# A minibinder against a Bacillales dual specificity phosphatase

The target is a dual specificity protein phosphatase family protein from Bacillales, or possibly one domain of it. The site spans an exposed strand, the loops around it and one face of a helix.

Target sequence: MNIVEMIPHQLYIGGKIKNSDLEFIYNHITAIINLRTEPDLLPFNFNQIVMVWTPLTISSTPGVNWTIKMTKLISRLIDSKHIVFLHDTIGIQRLGFVITAFYMYRFNLTRDQALALIRQKKSNINPPENYMNLLLEFEATLQRS

Starting binder, 67 residues: MNREEIIRQLANQLLSGFLFYGPDAETEEEFFALIVKALKKQGIDKKDAKEMAAEVMKMVEEMVKQQ

Backbone model:
Amino acid sequence: MNIVEMIPHQLYIGGKIKNSDLEFIYNHITAIINLRTEPDLLPFNFNQIVMVWTPLTISSTPGVNWTIKMTKLISRLIDSKHIVFLHDTIGIQRLGFVITAFYMYRFNLTRDQALALIRQKKSNINPPENYMNLLLEFEATLQRS
Amino acid sequence: MNREEIIRQLANQLLSGFLFYGPDAETEEEFFALIVKALKKQGIDKKDAKEMAAEVMKMVEEMVKQQ
Repeated sequence: MNIVEMIPHQLYIGGKIKNSDLEFIYNHITAIINLRTEPDLLPFNFNQIVMVWTPLTISSTPGVNWTIKMTKLISRLIDSKHIVFLHDTIGIQRLGFVITAFYMYRFNLTRDQALALIRQKKSNINPPENYMNLLLEFEATLQRS
Repeated sequence: MNREEIIRQLANQLLSGFLFYGPDAETEEEFFALIVKALKKQGIDKKDAKEMAAEVMKMVEEMVKQQ
């Protein structure tokens, strides 16, 4: 199984959904946020899952406003008692950016504090350099609000 | 997975993408291209992939009108 539990009963992360993941998703996940440039196509008996498709490329940064919107979306889903699966293709780079931003927002952490906590559960999380710089901009925005 | 189910799943996901990014002409064009590319990777020929993507767009337009 390619799915890592970040926050029990609330948040799971991983890469592209594989057949070996389907039993877990069916039994435990109620919302999926897909960062890939390809949509998720699931078997017909997964109709009840909230499917959110917000493609994000590795080579461009979406900006601080995108980051705020995404961290609030994840928080709203969790506060509405959804069990969220957040994923990209490999589960390292784009996912690394988004999960770090979410921890910063949700737990009031600096970028480096969030990364350290996240890497205790998925040690290979590694946002690309352009996204690491965006996370610093996001950190400054959170401190002013 | 049958054709109608694929179209329905793509429409639900596209609706969420439009709500997140905003439904303007540039965003619609970008999502249309992504859907065509994804369908072609599933083994669907280019003509059928474009027809299915158009059906997805039409379904999303109906969903938006039914607020």

The binder approaches with two helices and the loop between them. All structures here are predicted, and each effect comes from comparing computed interfaces, with nothing measured. Every mutant is made from the best design so far, the template, and compared with it. Mutations always refer to the binder.

## Around the target's W53 and P55

With L10->E/Y21->F/I35->Q/K41->Y in place, the target is predicted to be engaged far worse than by the starting template. No reliable pose emerges, so I can only reason from the old contacts. Binder L10 and I35 lie against the target's P39, L41 and W53, where polar replacements probably fit poorly. Y21 also gives up the hydroxyl available for hydrogen bonding, and K41 the charge that pairs with target E38.

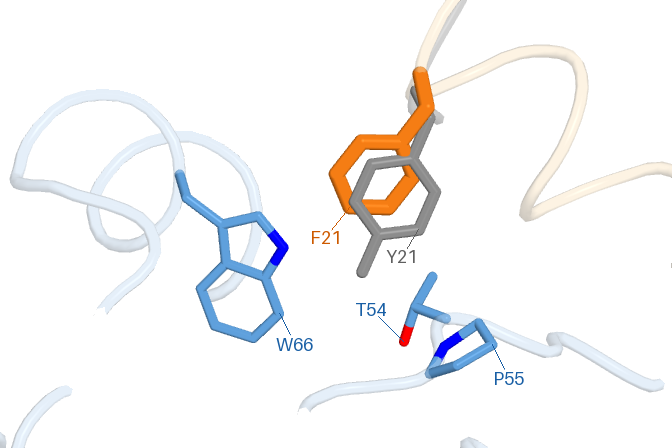
Y21->F laid onto the earlier pose beside target T54, P55 and W66, with the old side chain gray, the new one orange and the target's residues blue. The close-ups each come from a single predicted structure, whose polar contacts are dashed; the discussion ignores those that don't recur across predictions.

With F18->A/E30->R/F31->Y, predicted binding comes out weaker than for the template. Binder F31 rests against target W53 and P55, whereas the tyrosine keeps only P55. A18 gains a main-chain hydrogen bond to W53, but binder S16 loses its bonds to that strand, which may outweigh the gain. Position 30 makes no lasting contact either way.

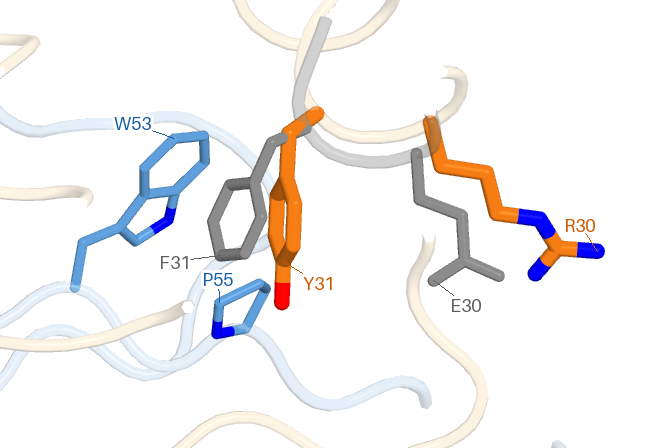
F31->Y and E30->R, shown with target W53 and P55.

The way I see it, N12->V/F31->M/I35->Y is a large loss for predicted binding. The model cannot place this mutant with confidence. Binder N12 only grazes target M51, while F31 and I35 both lean on target W53, so I suspect that reshaping these two together spoils the fit around the indole.

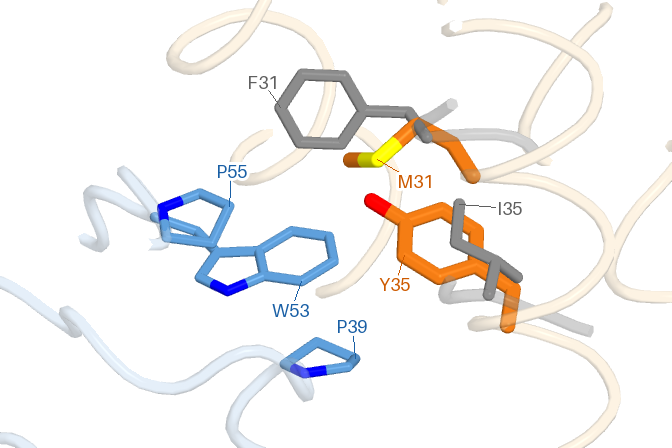
F31->M and I35->Y, shown with target P39, W53 and P55.

## The target's D40–F44 loop

Modeling suggests that, upon Q9->M/L19->G/I35->P, the binder loses much of its affinity, again without a trustworthy pose. Methionine cannot reproduce a glutamine side-chain hydrogen bond, and Q9 is bonded to the backbone of target L42. Glycine in the first helix and proline in the second may also destabilize the binder itself.

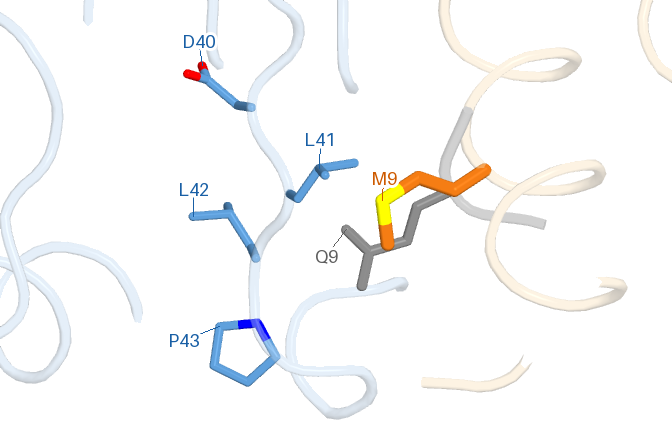
Q9->M beside target D40, L41, L42 and P43.

Once Q9->R/S16->M/L34->I is introduced, the binder is expected to hold the target far more loosely. R9 keeps the bond to target L42, and I34 keeps the leucine's contacts. M16, however, touches target V52 without the serine's hydrogen bonds to the M51 and W53 backbone. Binder Q13 and F31 also stop packing against W53, so a poorer grip on the strand seems likely, despite new W53 contacts from L14 and the Q13 main chain.

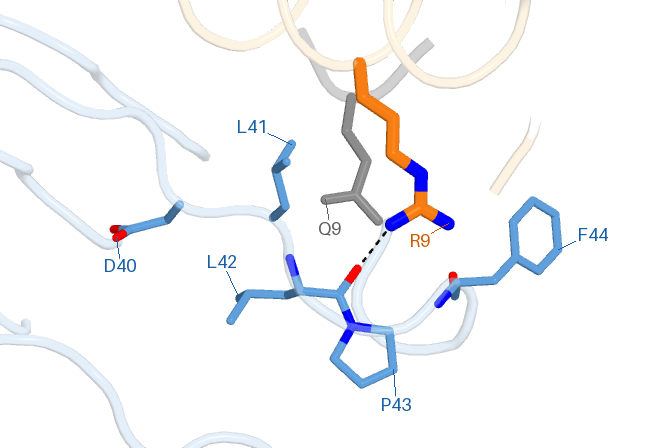
Q9->R beside the target loop from D40 to F44.

## The target's W66–L73 helix

With Q9->N/F20->A/F31->Y in place, the modeled engagement is far worse than the template's. Binder F20 fills a largely hydrophobic patch formed by target T54, W66, K69, M70 and L73. Alanine only skims K69 and R76, and although binder Y21 picks up K69, the patch is left poorly covered. The shorter N9 also misses the target L42 backbone, and Y31 again lacks contact with W53.

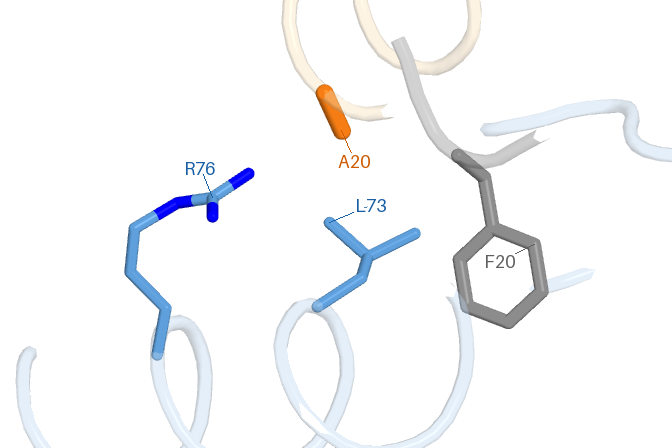
F20->A near target L73 and R76, with the old binder laid onto the new pose.

With L10->I/F20->A/Y21->F, predicted binding comes out stronger than for the template. F21 takes over all of F20's contacts, including the main-chain hydrogen bond to target K69, while A20 settles against L73. I10 keeps the leucine's contacts with target P39 and L41, and binder Q13 gains a main-chain bond to W53. I infer that the patch needs a phenyl ring, which either position can supply. This mutant becomes the template.

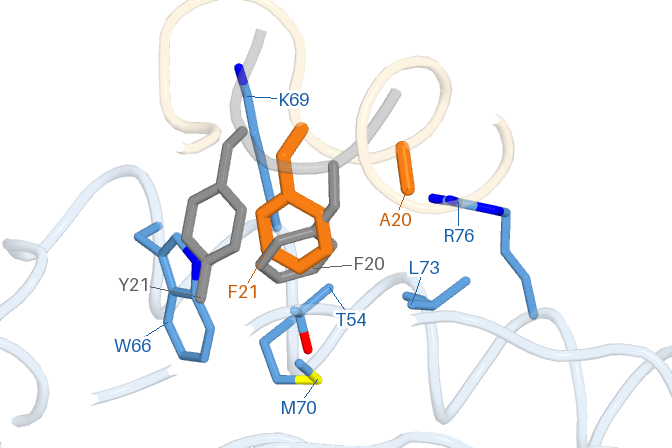
Y21->F and F20->A with target T54, W66, K69, M70, L73 and R76, the old binder laid onto the new pose.

## The target's V50–W53 strand

As I read the model, S16->N/G17->A/E30->R/A38->S is a gain for binding. N16 preserves the hydrogen bond to the target M51 backbone, S38 adds one to target E38, and binder L14 now reaches W53, though Q13 loses some packing. A17 and R30 only brush the target. The added hydrogen bond and alanine's greater helix propensity are both plausible contributors, and all four mutations pass into the template.

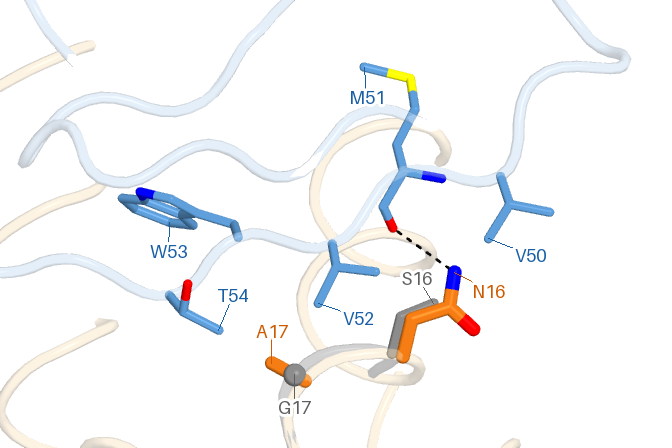
S16->N and G17->A along the target stretch from V50 to T54.

Modeling suggests that, upon I10->V/N16->Q/E26->Q, the binder retains about the same affinity. The smaller V10 loses target L41, and Q16 trades the bond to M51 for packing along V50 to V52. In the binder's loop, Q26 gains a hydrogen bond to the target P55 backbone. These changes may simply cancel, and the template stays.

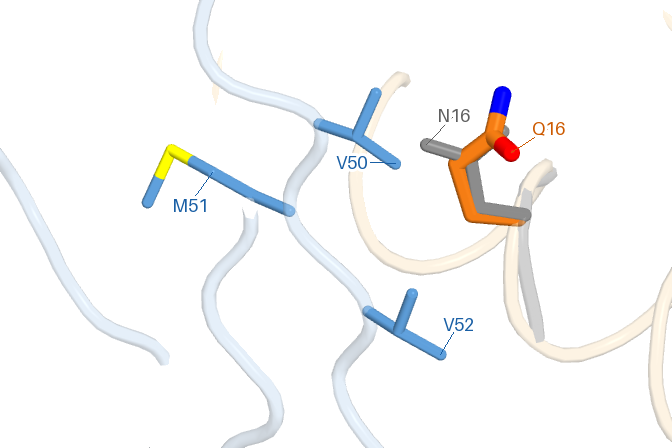
N16->Q beside target V50, M51 and V52.

Once Q9->Y/Q13->H/D24->G is introduced, the binder is predicted to bind far more loosely. Y9 gains a bond to the target D40 backbone, but H13 loses the glutamine's bonds to both D40 and W53. G24 gives up the aspartate's salt bridge to target K69, and binder M1 and I6 come away from target L41. The lost polar contacts probably outweigh the new one.

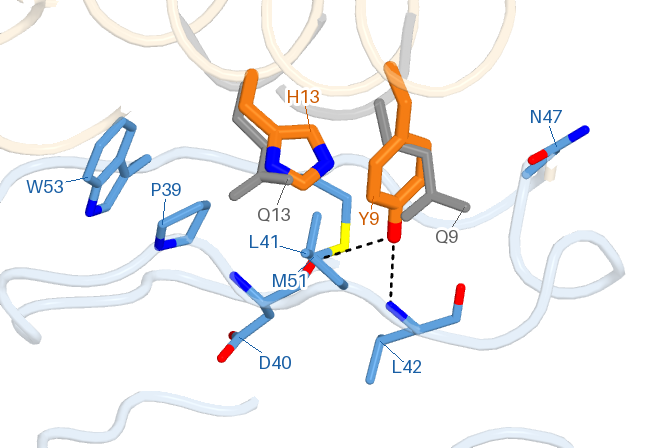
Q13->H and Q9->Y with target P39 to L42, N47, M51 and W53.

With R8->N/Q13->L/A17->G in place, the target is engaged worse in the prediction than by the template. L13 sits against target P39, M51 and W53 but makes neither of Q13's hydrogen bonds, which suggests that hydrophobic contact is no substitute here. G17 may also loosen the helix, while position 8 stays clear of the target.

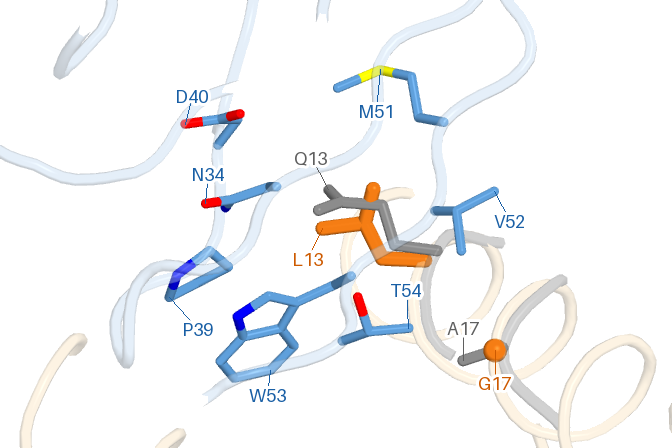
Q13->L and A17->G with target N34, P39, D40 and M51 to T54.

## The target's K69 and its neighbors

With E5->L/L14->F/D24->E/I35->L, computed binding comes out weaker than for the template. E24 keeps its charge and still touches target K69, yet the salt bridge is gone, so side-chain length seems to matter. F14 loses target W53, and L35 only just reaches it. L5 lies against target F44 as the glutamate does.

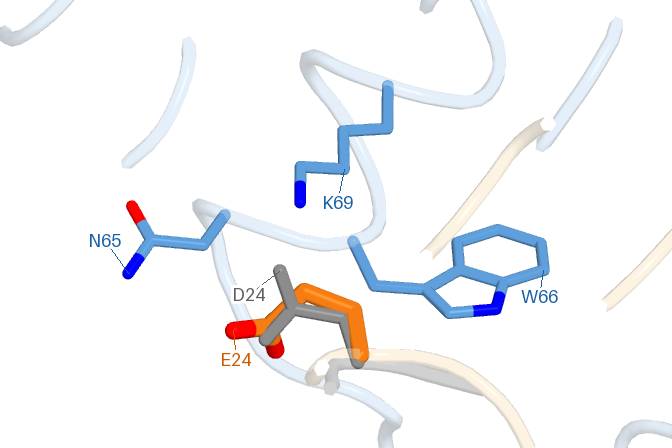
D24->E beside target N65, W66 and K69.

To my eye, F21->I/I35->W/K41->Y is a large loss for predicted binding. I21 still meets target T54, W66 and K69 but falls short of M70 and L73, as one might expect without the ring. Y41 abandons the salt bridge to target E38, and binder D24 loses its own to K69. W35 contacts target P39 and W53, but binder F31 leaves W53, perhaps crowded out.

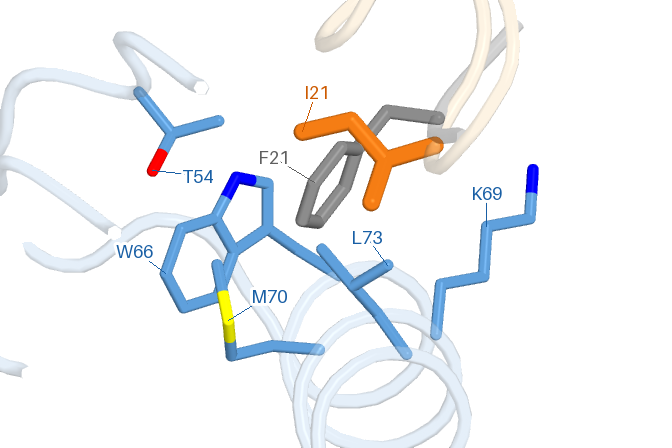
F21->I with target T54, W66, K69, M70 and L73.

## The target's T37–L42 loop and the adjoining strand

Modeling suggests that, upon R8->E/Q9->S/N12->S/L34->N, the binder's affinity is essentially unchanged. S9 loses the bond to target L42, so that bond appears dispensable, at least here. N34 keeps target W53 and exchanges P55 for T37, while positions 8 and 12 remain peripheral. New contacts from binder M1, S38 and Q42 may compensate, and the template is kept.

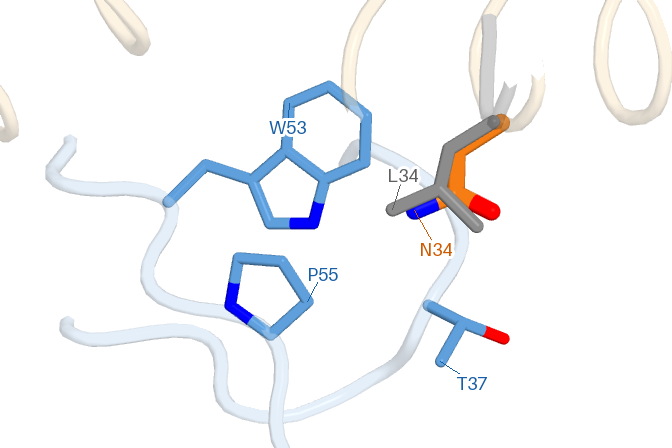
L34->N beside target T37, W53 and P55.

Once F31->W/L34->T/S38->F/K41->Y is introduced, the expected hold on the target is far looser. F38 spreads over target E38, P39 and L41 but cannot make the serine's hydrogen bond, and Y41 forfeits the salt bridge. The target's E38 thus loses both polar partners, a likely cost. W31 keeps the phenylalanine's contacts, while T34 loses target P55.

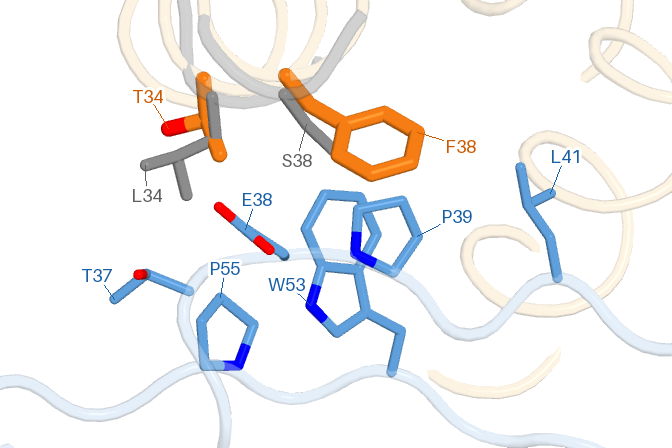
S38->F and L34->T with target T37, E38, P39, L41, W53 and P55.

With Q9->E/P23->L/D24->L in place, predicted engagement is worse than the template's. Neither loop leucine holds on to the target, so the salt bridge to K69 disappears. E9 loses the bond to target L42 and brings a negative charge near D40, while binder I6 and I10 slip off L41. Since serine is tolerated at position 9, I suspect the charge changes more than the missing bond.

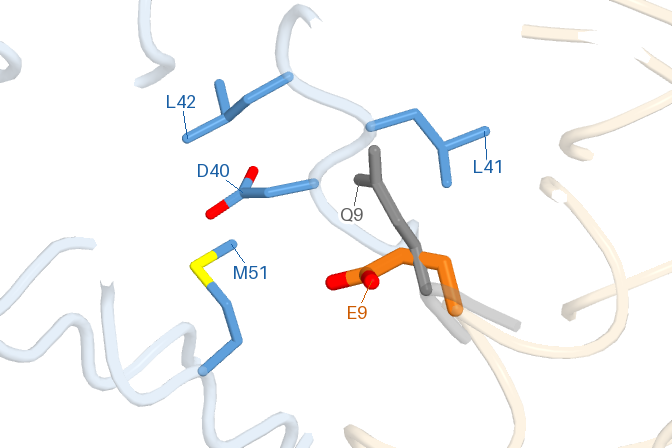
Q9->E beside target D40, L41, L42 and M51.

With N16->R/A17->R/F31->H, modeled binding comes out weaker than for the template. The arginines lie along target V50 to T54, but the hydrogen bond to M51 is gone, and H31 loses W53. Binder F21 also loses target L73, and D24 its salt bridge, which suggests that the added bulk shifts the binder away from the target helix.

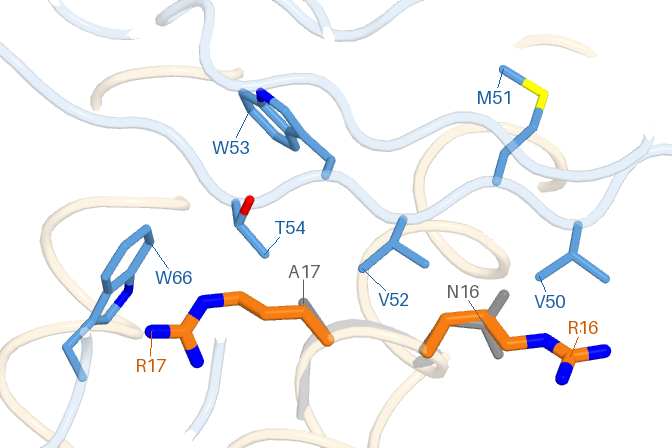
N16->R and A17->R with target V50 to T54 and W66.

## What the target asks of a binder

The best design carries L10->I/F20->A/Y21->F and S16->N/G17->A/E30->R/A38->S. It has a confidently modeled interface and is predicted to bind better than the start.

Final sequence: MNREEIIRQIANQLLNAFLAFGPDAETEERFFALIVKSLKKQGIDKKDAKEMAAEVMKMVEEMVKQQ

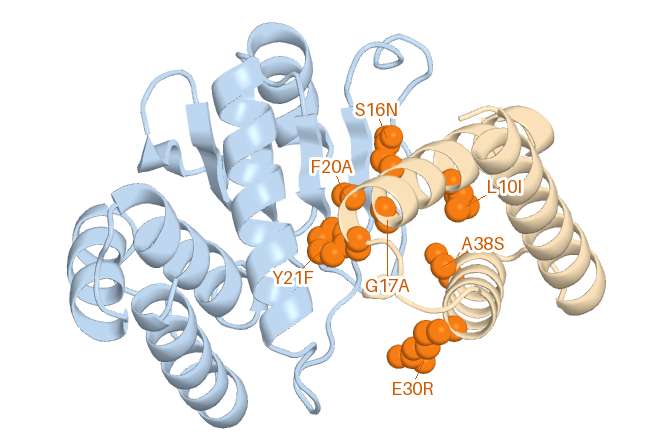
The final complex, with the target pale blue, the binder pale orange and the side chains that differ from the start as orange spheres.

Every mutant changes several residues, so preferences at single positions are inferences. The predictions favor a phenyl ring in the target's T54/W66/K69/M70/L73 patch, supplied here by binder F21 beside a small A20. They favor binder L14, F31 and I35 around target W53, and an aliphatic residue at position 10 against target P39 and L41.

Among polar contacts, they favor binder Q13 bonding to the target backbone at D40 and W53, with a modest polar side chain at 16 along the strand. At the edges, binder D24 pairs with target K69, and binder S38 and K41 with target E38. Binder positions 8, 9, 12 and 34 tolerate some polar substitutions.

The predictions argue against leaving the hydrophobic patch without a ring, putting arginines at 16 and 17, placing glycine or proline in the helices, and trading the polar partners of the target's backbone, E38 or K69 for hydrophobic bulk.